Tuning a minibinder against BlaI

The target is the regulatory protein BlaI from Lachnospiraceae.

Target sequence: MLTMKGENMEELTTAESMVMKTIWDHPHEMALQEIMKLTNETYGKDWKSQTVSTYIAKLVKKGFLRMNQSGRNATYEIIIPELSYQQEQSRKFVKFWNRGSVAQFLTAFYKDHKLTKEEIEELRKSIDELDQ

Starting minibinder: GKRELAEILEREFDAAFRAYVAAFNAIVADPALDDDDPRLDADVRSKLNTAEYWRNRYLSIEREINA

Here is the predicted structure of the unmutated complex.
């Protein structure tokens, strides 16, 4: 089984991302009906519970969530934090579009945008900390 | 009476919910299963519909008992 150990995190489809972002944005374990309501409200969807349940099952299969069943109720615990997914997607983006070069990414991203002295100093400090 | 009906509806909901959870877990547990298989999607949807039907009936009678 490909694991959640960060070695090969699976990508989410657009719909899976909407459901997963809804869950990441709420600090408590939610049941299906609450997830459905909030997802529809946030993204302007009219998805039925059956549709959302299928996306949740795929999120569990991909290792992002765990179902916690108690009797006649199920809630979903976050396994992969949002920051971990964001970091992995950022690395994949830089690898694909910027040939793995963070320097190329930063140059392209901020080419027409002047960084403040504070932003430049924060970047230098962060780079120096990586050498530690 | 209402109590006996509530017990029947509770059993139907419990059975339907277990069937839904089993279908959900089959998707999760099968590494050979194609994520795009429409039969699995249809099965989970159908079982959730059934579970929601019995849940709503059970909750309705429970509200009447507690009124």
């Amino acid at each position: 089984m490909l694991t959640m150990k960060g070695e090969n995190m699976e990508e989410l489809t657009t719909a899976e991302s909407m459901v997963m972002k809804t869950i990441w944005d709420h600090p408590h374990e939610m049941a299906l009906q609450e997830i459905m309501k909030l997802t529809n409200e946030t993204y302007g969807k009219d998805w039925k519970s059956q549709t959302v349940s299928t996306y949740i099952a795929k999120l569990v299969k991909k290792g992002f969530l765990r179902m916690n069943q108690s009797g006649r109720n199920a809630t979903y615990e976050i396994i992969i934090p949002e920051l971990s997914y964001q970091q992995e997607q950022s690395r994949k983006f830089v690898k694909f579009w910027n040939r793995g070069s963070v320097a190329q990414f930063l140059t392209a991203f901020y080419k027409d945008h002047k960084l403040t002295k504070e932003e430049i100093e924060e970047l230098r400090k962060s780079i120096d900390e990586l050498d530690q | 009476g209402k109590r006996e009906l509530a017990e029947i509806l509770e059993r139907e909901f419990d059975a339907a919910f277990r069937a839904y959870v089993a279908a959900f877990n089959a998707i999760v547990a099968d590494p050979a299963l194609d994520d795009d298989d429409p039969r699995l999607d249809a099965d989970v949807r159908s079982k959730l519909n059934t579970a929601e039907y019995w849940r709503n009936r059970y909750l309705s009678i429970e509200r009447e008992i507690n009124a």

All structures and binding outcomes here are computed predictions, and none comes from an experiment.

The p.Asn56Asp + p.Glu62Met mutant is a keeper, predicted to bind the target better than the starting design. Both positions lie in the binder's second helix, and neither has a steady target contact before or after the change. Nearby, binder Glu52 gains a hydrogen bond to target Gln50. The benefit may be indirect, and neither replacement can take the credit alone. This mutant becomes the parent, the design on which further changes are made.

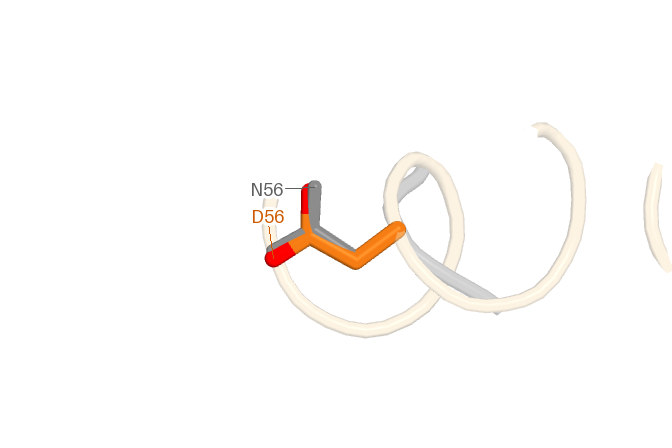
The site of p.Asn56Asp, with the old side chain gray and the new one orange; target residues, blue in close-ups, are too distant to appear here. Throughout, dashed lines are the polar contacts of just the one model drawn; the text follows the consensus of the predictions, so the two can differ.

With p.Asp36Leu + p.Asp41Lys, predicted affinity falls far below the parent's. In the binder's loop, Asp36 grazes target Lys58 and Asp41 rests against target Thr54, but the mutant cannot be placed reliably on the target. Removing two negative charges and adding a positive one near a target lysine may be unfavorable, though the two replacements cannot be judged separately.

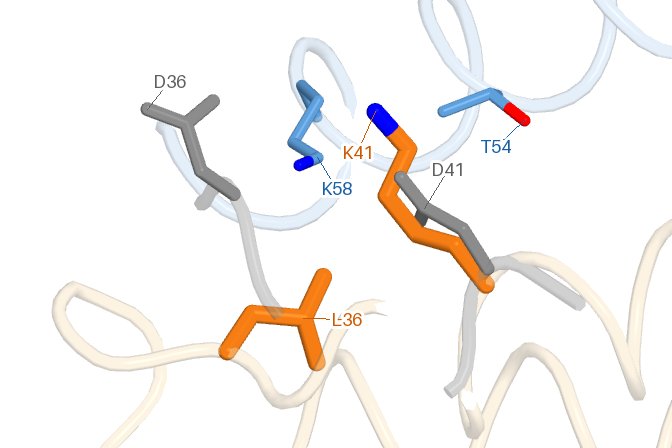
The p.Asp36Leu + p.Asp41Lys mutant laid onto the parent's pose, with target Thr54 and Lys58.

After p.Leu48Phe, the binder is expected to hold the target far more loosely than the parent does. Leu48, in the second helix, nestles against target Leu32, Ser49 and Gln50. With phenylalanine, no convincing bound arrangement emerges, suggesting that the larger, rigid ring fits this spot poorly.

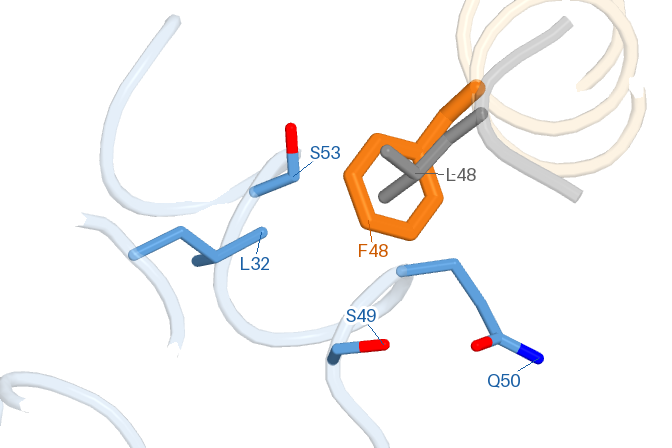
The p.Leu48Phe replacement beside target Leu32, Ser49, Gln50 and Ser53.

Once p.Ile27Val is introduced, the modelled interaction strengthens. This first-helix position only brushes target Lys61 with either side chain. Elsewhere, binder Phe17 gains contact with target Ala74 and binder Val28 with target Ala57, while binder Phe24 loses target Tyr76. Binder Arg45 moves its hydrogen bond from target Thr51 to Thr54. Trimming one carbon may let the helix settle differently, and Val27 is carried forward.

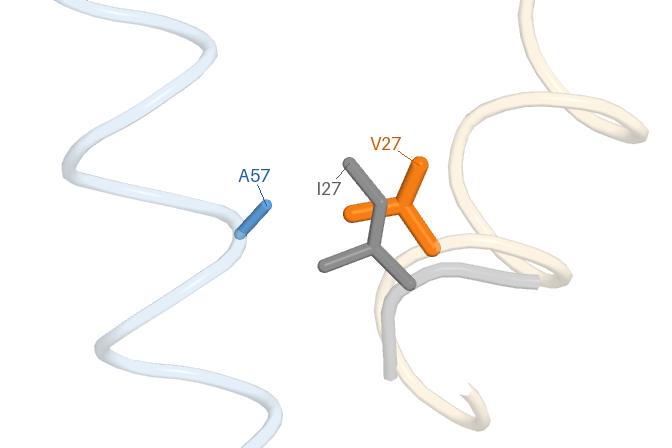
The p.Ile27Val replacement with target Ala57.

The p.Val28Trp mutant is dropped, with much worse predicted binding. Val28 in the first helix sits against target Ala57 and Val60, a hydrophobic patch suited to a compact side chain. The mutant has no dependable pose, probably because tryptophan is too bulky for such a close approach.

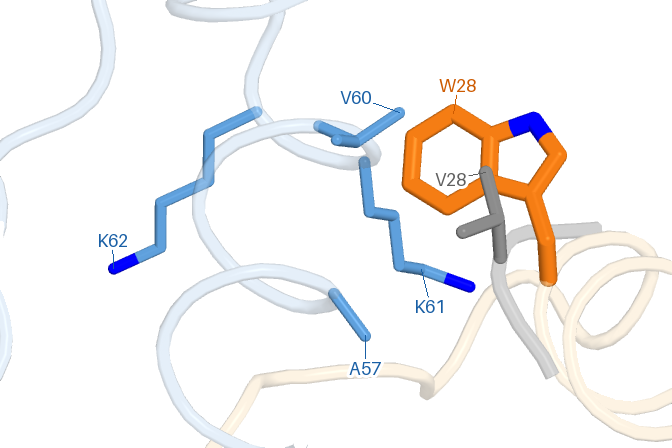
The p.Val28Trp mutant laid onto the parent's pose, with target Ala57, Val60, Lys61 and Lys62.

With p.Glu52Asn, computed affinity worsens sharply. From the second helix, Glu52 hydrogen-bonds to target Gln33, Ser49 and Gln50, whereas asparagine keeps only the bond to Ser49. Binder Arg45 also loses its bond to target Thr54, although binder Phe24 regains target Tyr76. This polar cluster seems to need glutamate's reach, its charge, or both.

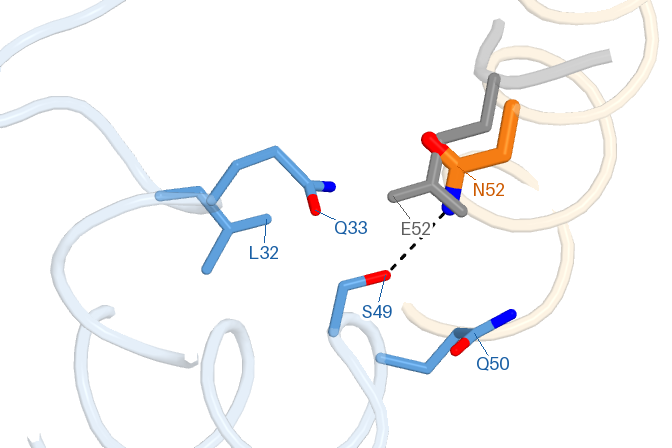
The p.Glu52Asn replacement among target Leu32, Gln33, Ser49 and Gln50.

After p.Asp36Met, the binder's predicted grip is looser than the parent's. The loop aspartate lightly touches target Lys58, while methionine finds no lasting partner. Binder Pro38 gains contact with target Tyr55, but binder Asp41 and Arg45 lose hydrogen bonds to target Thr54. Both mutants lacking Asp36 fare worse, so its charge may help position the loop.

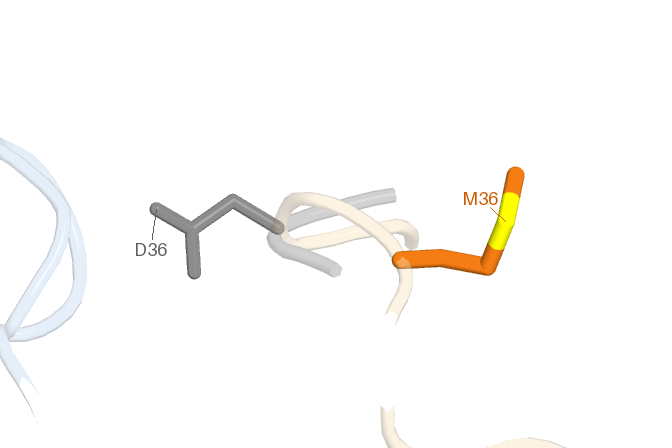
The site of p.Asp36Met, with the parent laid onto the mutant's pose and no target residue near enough to draw.

Once p.Val27Glu + p.Pro31Tyr is introduced, the computed interaction weakens. Binder Glu27 keeps valine's faint contact with target Lys61 and also skims Ala57, without forming a salt bridge. In the loop, Tyr31 loses proline's slight touch on target Lys61. These small shifts do not explain the result, and either replacement could be responsible.

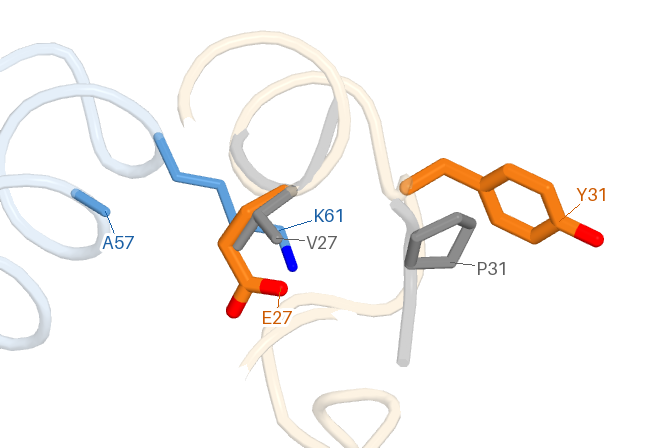
The p.Val27Glu + p.Pro31Tyr replacements with target Ala57 and Lys61.

The p.Glu52Ser mutant is discarded, as it is predicted to bind far worse. The glutamate that bonds to target Gln33, Ser49 and Gln50 is gone, and the binder's placement becomes uncertain. Like asparagine, serine is polar but shorter and neutral, so hydrogen-bonding ability alone appears insufficient here.

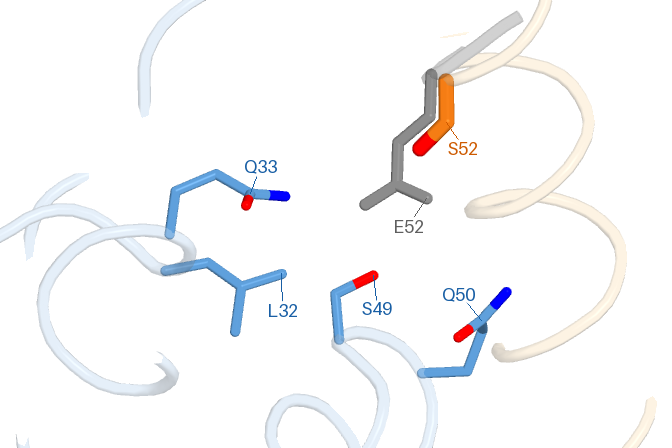
The p.Glu52Ser replacement among target Leu32, Gln33, Ser49 and Gln50.

With p.Val21Ile, predicted affinity declines. Both side chains reach from the first helix to target Met67 and Gln69. However, binder Phe17 loses contact with target Ala74, even as binder Arg45 gains a hydrogen bond to target Thr51. The extra carbon may nudge the neighboring ring out of place.

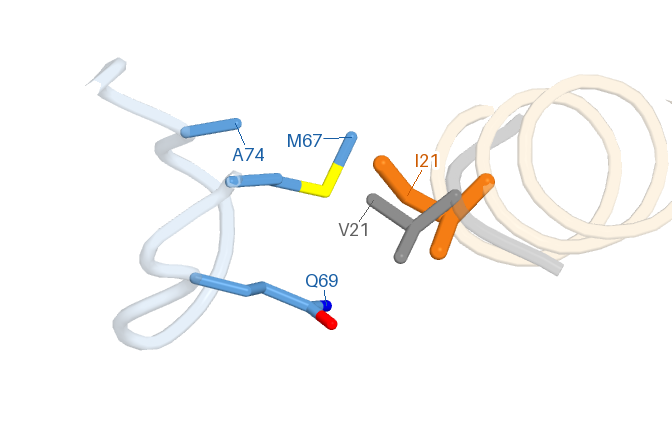
The p.Val21Ile replacement beside target Met67, Gln69 and Ala74.

After p.Asp30His, the binder is predicted to hold on far more tightly than the parent does. Loop residue Asp30 has a backbone hydrogen bond with target Lys61, which histidine merely grazes. Binder Phe24 recovers target Tyr76, while binder Asp41 and Arg45 lose their bonds to target Thr54. The contacts do not account for so large a gain, since similar shifts appear in weaker mutants. His30 joins the parent.

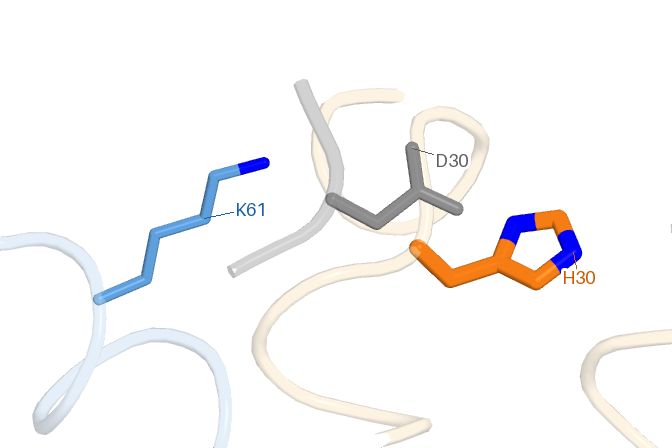
The p.Asp30His replacement with target Lys61.

Once p.Arg39Tyr is introduced, the modelled interaction persists at about the same strength. The loop arginine hydrogen-bonds to target Thr51, whereas tyrosine bonds to and leans on target Gln50. One attachment plausibly compensates for the other, and the parent keeps Arg39.

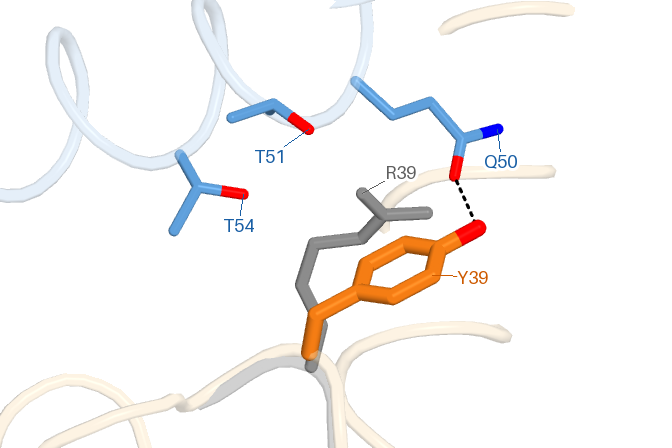
The p.Arg39Tyr replacement near target Gln50, Thr51 and Thr54.

The p.Arg55Gln mutant brings no real gain or loss in predicted binding. Arg55 in the second helix lies against target Leu32, while glutamine only skims target Leu32 and Asn73. That packing seems to contribute little, and the parent stays unchanged.

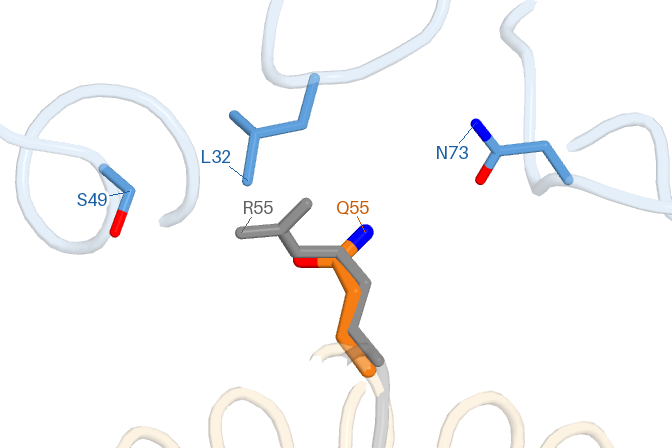
The p.Arg55Gln replacement near target Leu32, Ser49 and Asn73.

With p.Glu10Gln, computed affinity is roughly maintained. Glu10 in the first helix forms a salt bridge with target Arg72, which shrinks to a glancing contact with glutamine. Surface salt bridges often add little because water competes for both charges, and that may apply here. The replacement is not adopted.

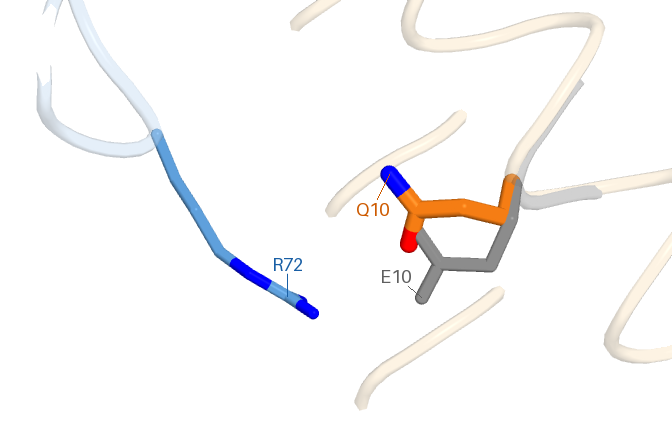
The p.Glu10Gln replacement with target Arg72.

After p.Asp35Gln, the binder is expected to hold on more loosely than the parent. Loop residue Asp35 has a backbone hydrogen bond with target Lys58, but glutamine only brushes target Lys61. Binder Asn49 also loses its bond to target Gln50. A short, acidic side chain may seat the loop better beside these lysines.

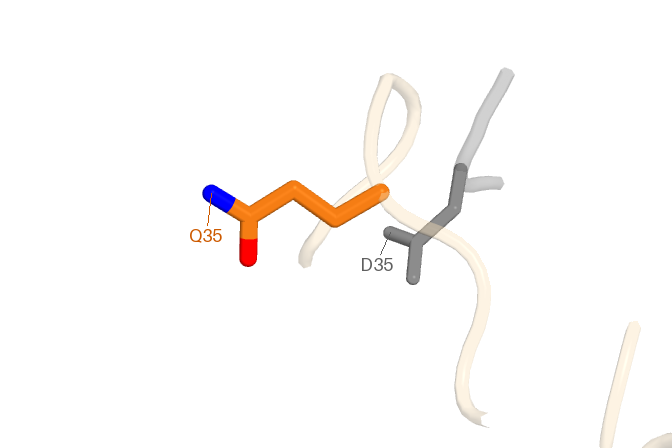
The site of p.Asp35Gln, with the parent laid onto the mutant's pose and no target residue near enough to draw.

Once p.Tyr20Ile is introduced, the predicted interaction weakens greatly. Tyr20 in the first helix presses against target Met67 and Ala74 and hydrogen-bonds to target Tyr76. Isoleucine offers neither the ring nor the hydroxyl, which may be why the mutant finds no well-defined binding position.

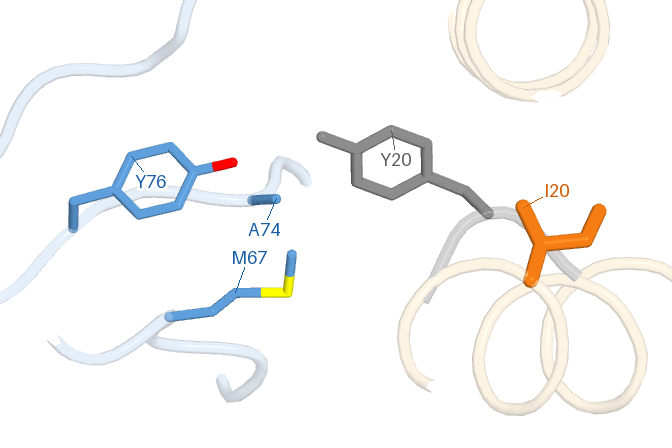
The p.Tyr20Ile mutant laid onto the parent's pose, with target Met67, Ala74 and Tyr76.

The p.Phe13Gln + p.Phe17Asn mutant is dropped, with worse computed binding. In the first helix, Phe13 lies against target Arg72, and Phe17 against target Gln69, Asn73 and Ala74. Binder Gln13 hardly reaches Arg72, while Asn17 hydrogen-bonds to the backbone of Ala74. Elsewhere, binder Arg39 gains packing against target Thr51, and binder Arg55 and Tyr58 gain hydrogen bonds to target Ser49 and the Arg72 backbone, respectively. These additions apparently cannot make up for the lost aromatic surface, though each ring's share is unknown.

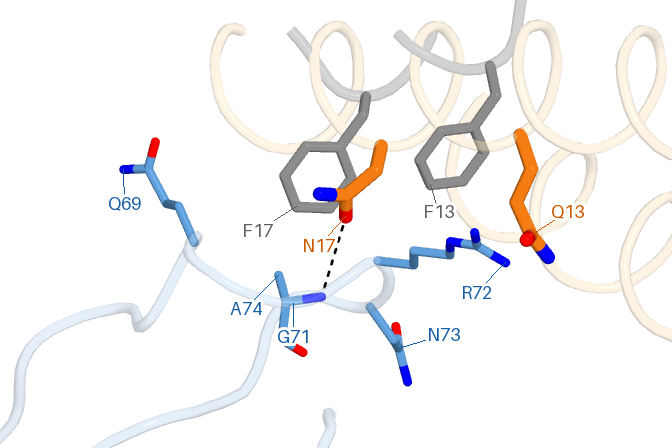
The p.Phe13Gln + p.Phe17Asn replacements with target Gln69, Gly71, Arg72, Asn73 and Ala74.

The best design overall is p.Ile27Val + p.Asp30His + p.Asn56Asp + p.Glu62Met, predicted to bind far better than the start and with a confidently modelled interface.

Final sequence: GKRELAEILEREFDAAFRAYVAAFNAVVAHPALDDDDPRLDADVRSKLNTAEYWRDRYLSIMREINA

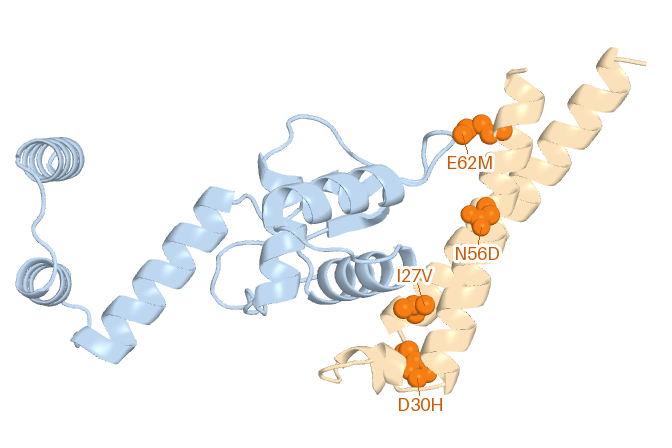
The whole final complex, with the target pale blue, the binder pale orange and side chains that differ from the start as orange spheres.

Against this target, the predictions favor a first helix with a well-fitted hydrophobic face. Aromatic Phe13 and Phe17 cover the target loop from Gln69 to Ala74, and Tyr20 combines packing with a hydrogen bond to target Tyr76. Binder Phe24, never replaced, sits among target Ile56, Ala57, Val60, Met67 and Tyr76. Around these rings, compact valines are favored at binder positions 21, 27 and 28.

In the binder's loop, the predictions favor histidine at position 30 and aspartates at 35 and 36, near the target's Lys58 and Lys61. The second helix does best with Leu48 against target Gln50 and a long, acidic Glu52 bonding to target Ser49 and Gln50. Binder Asp56 and Met62 are supported only as a pair, with Met62 reaching target Arg72 in the final model. Binder positions 10, 39 and 55 each tolerate the one alternative tried. For predicted affinity, the changes to avoid are added bulk at 21, 28 or 48, a short neutral side chain at 52, loss of the aspartates at 35 and 36, and stripping aromatic rings from the first helix.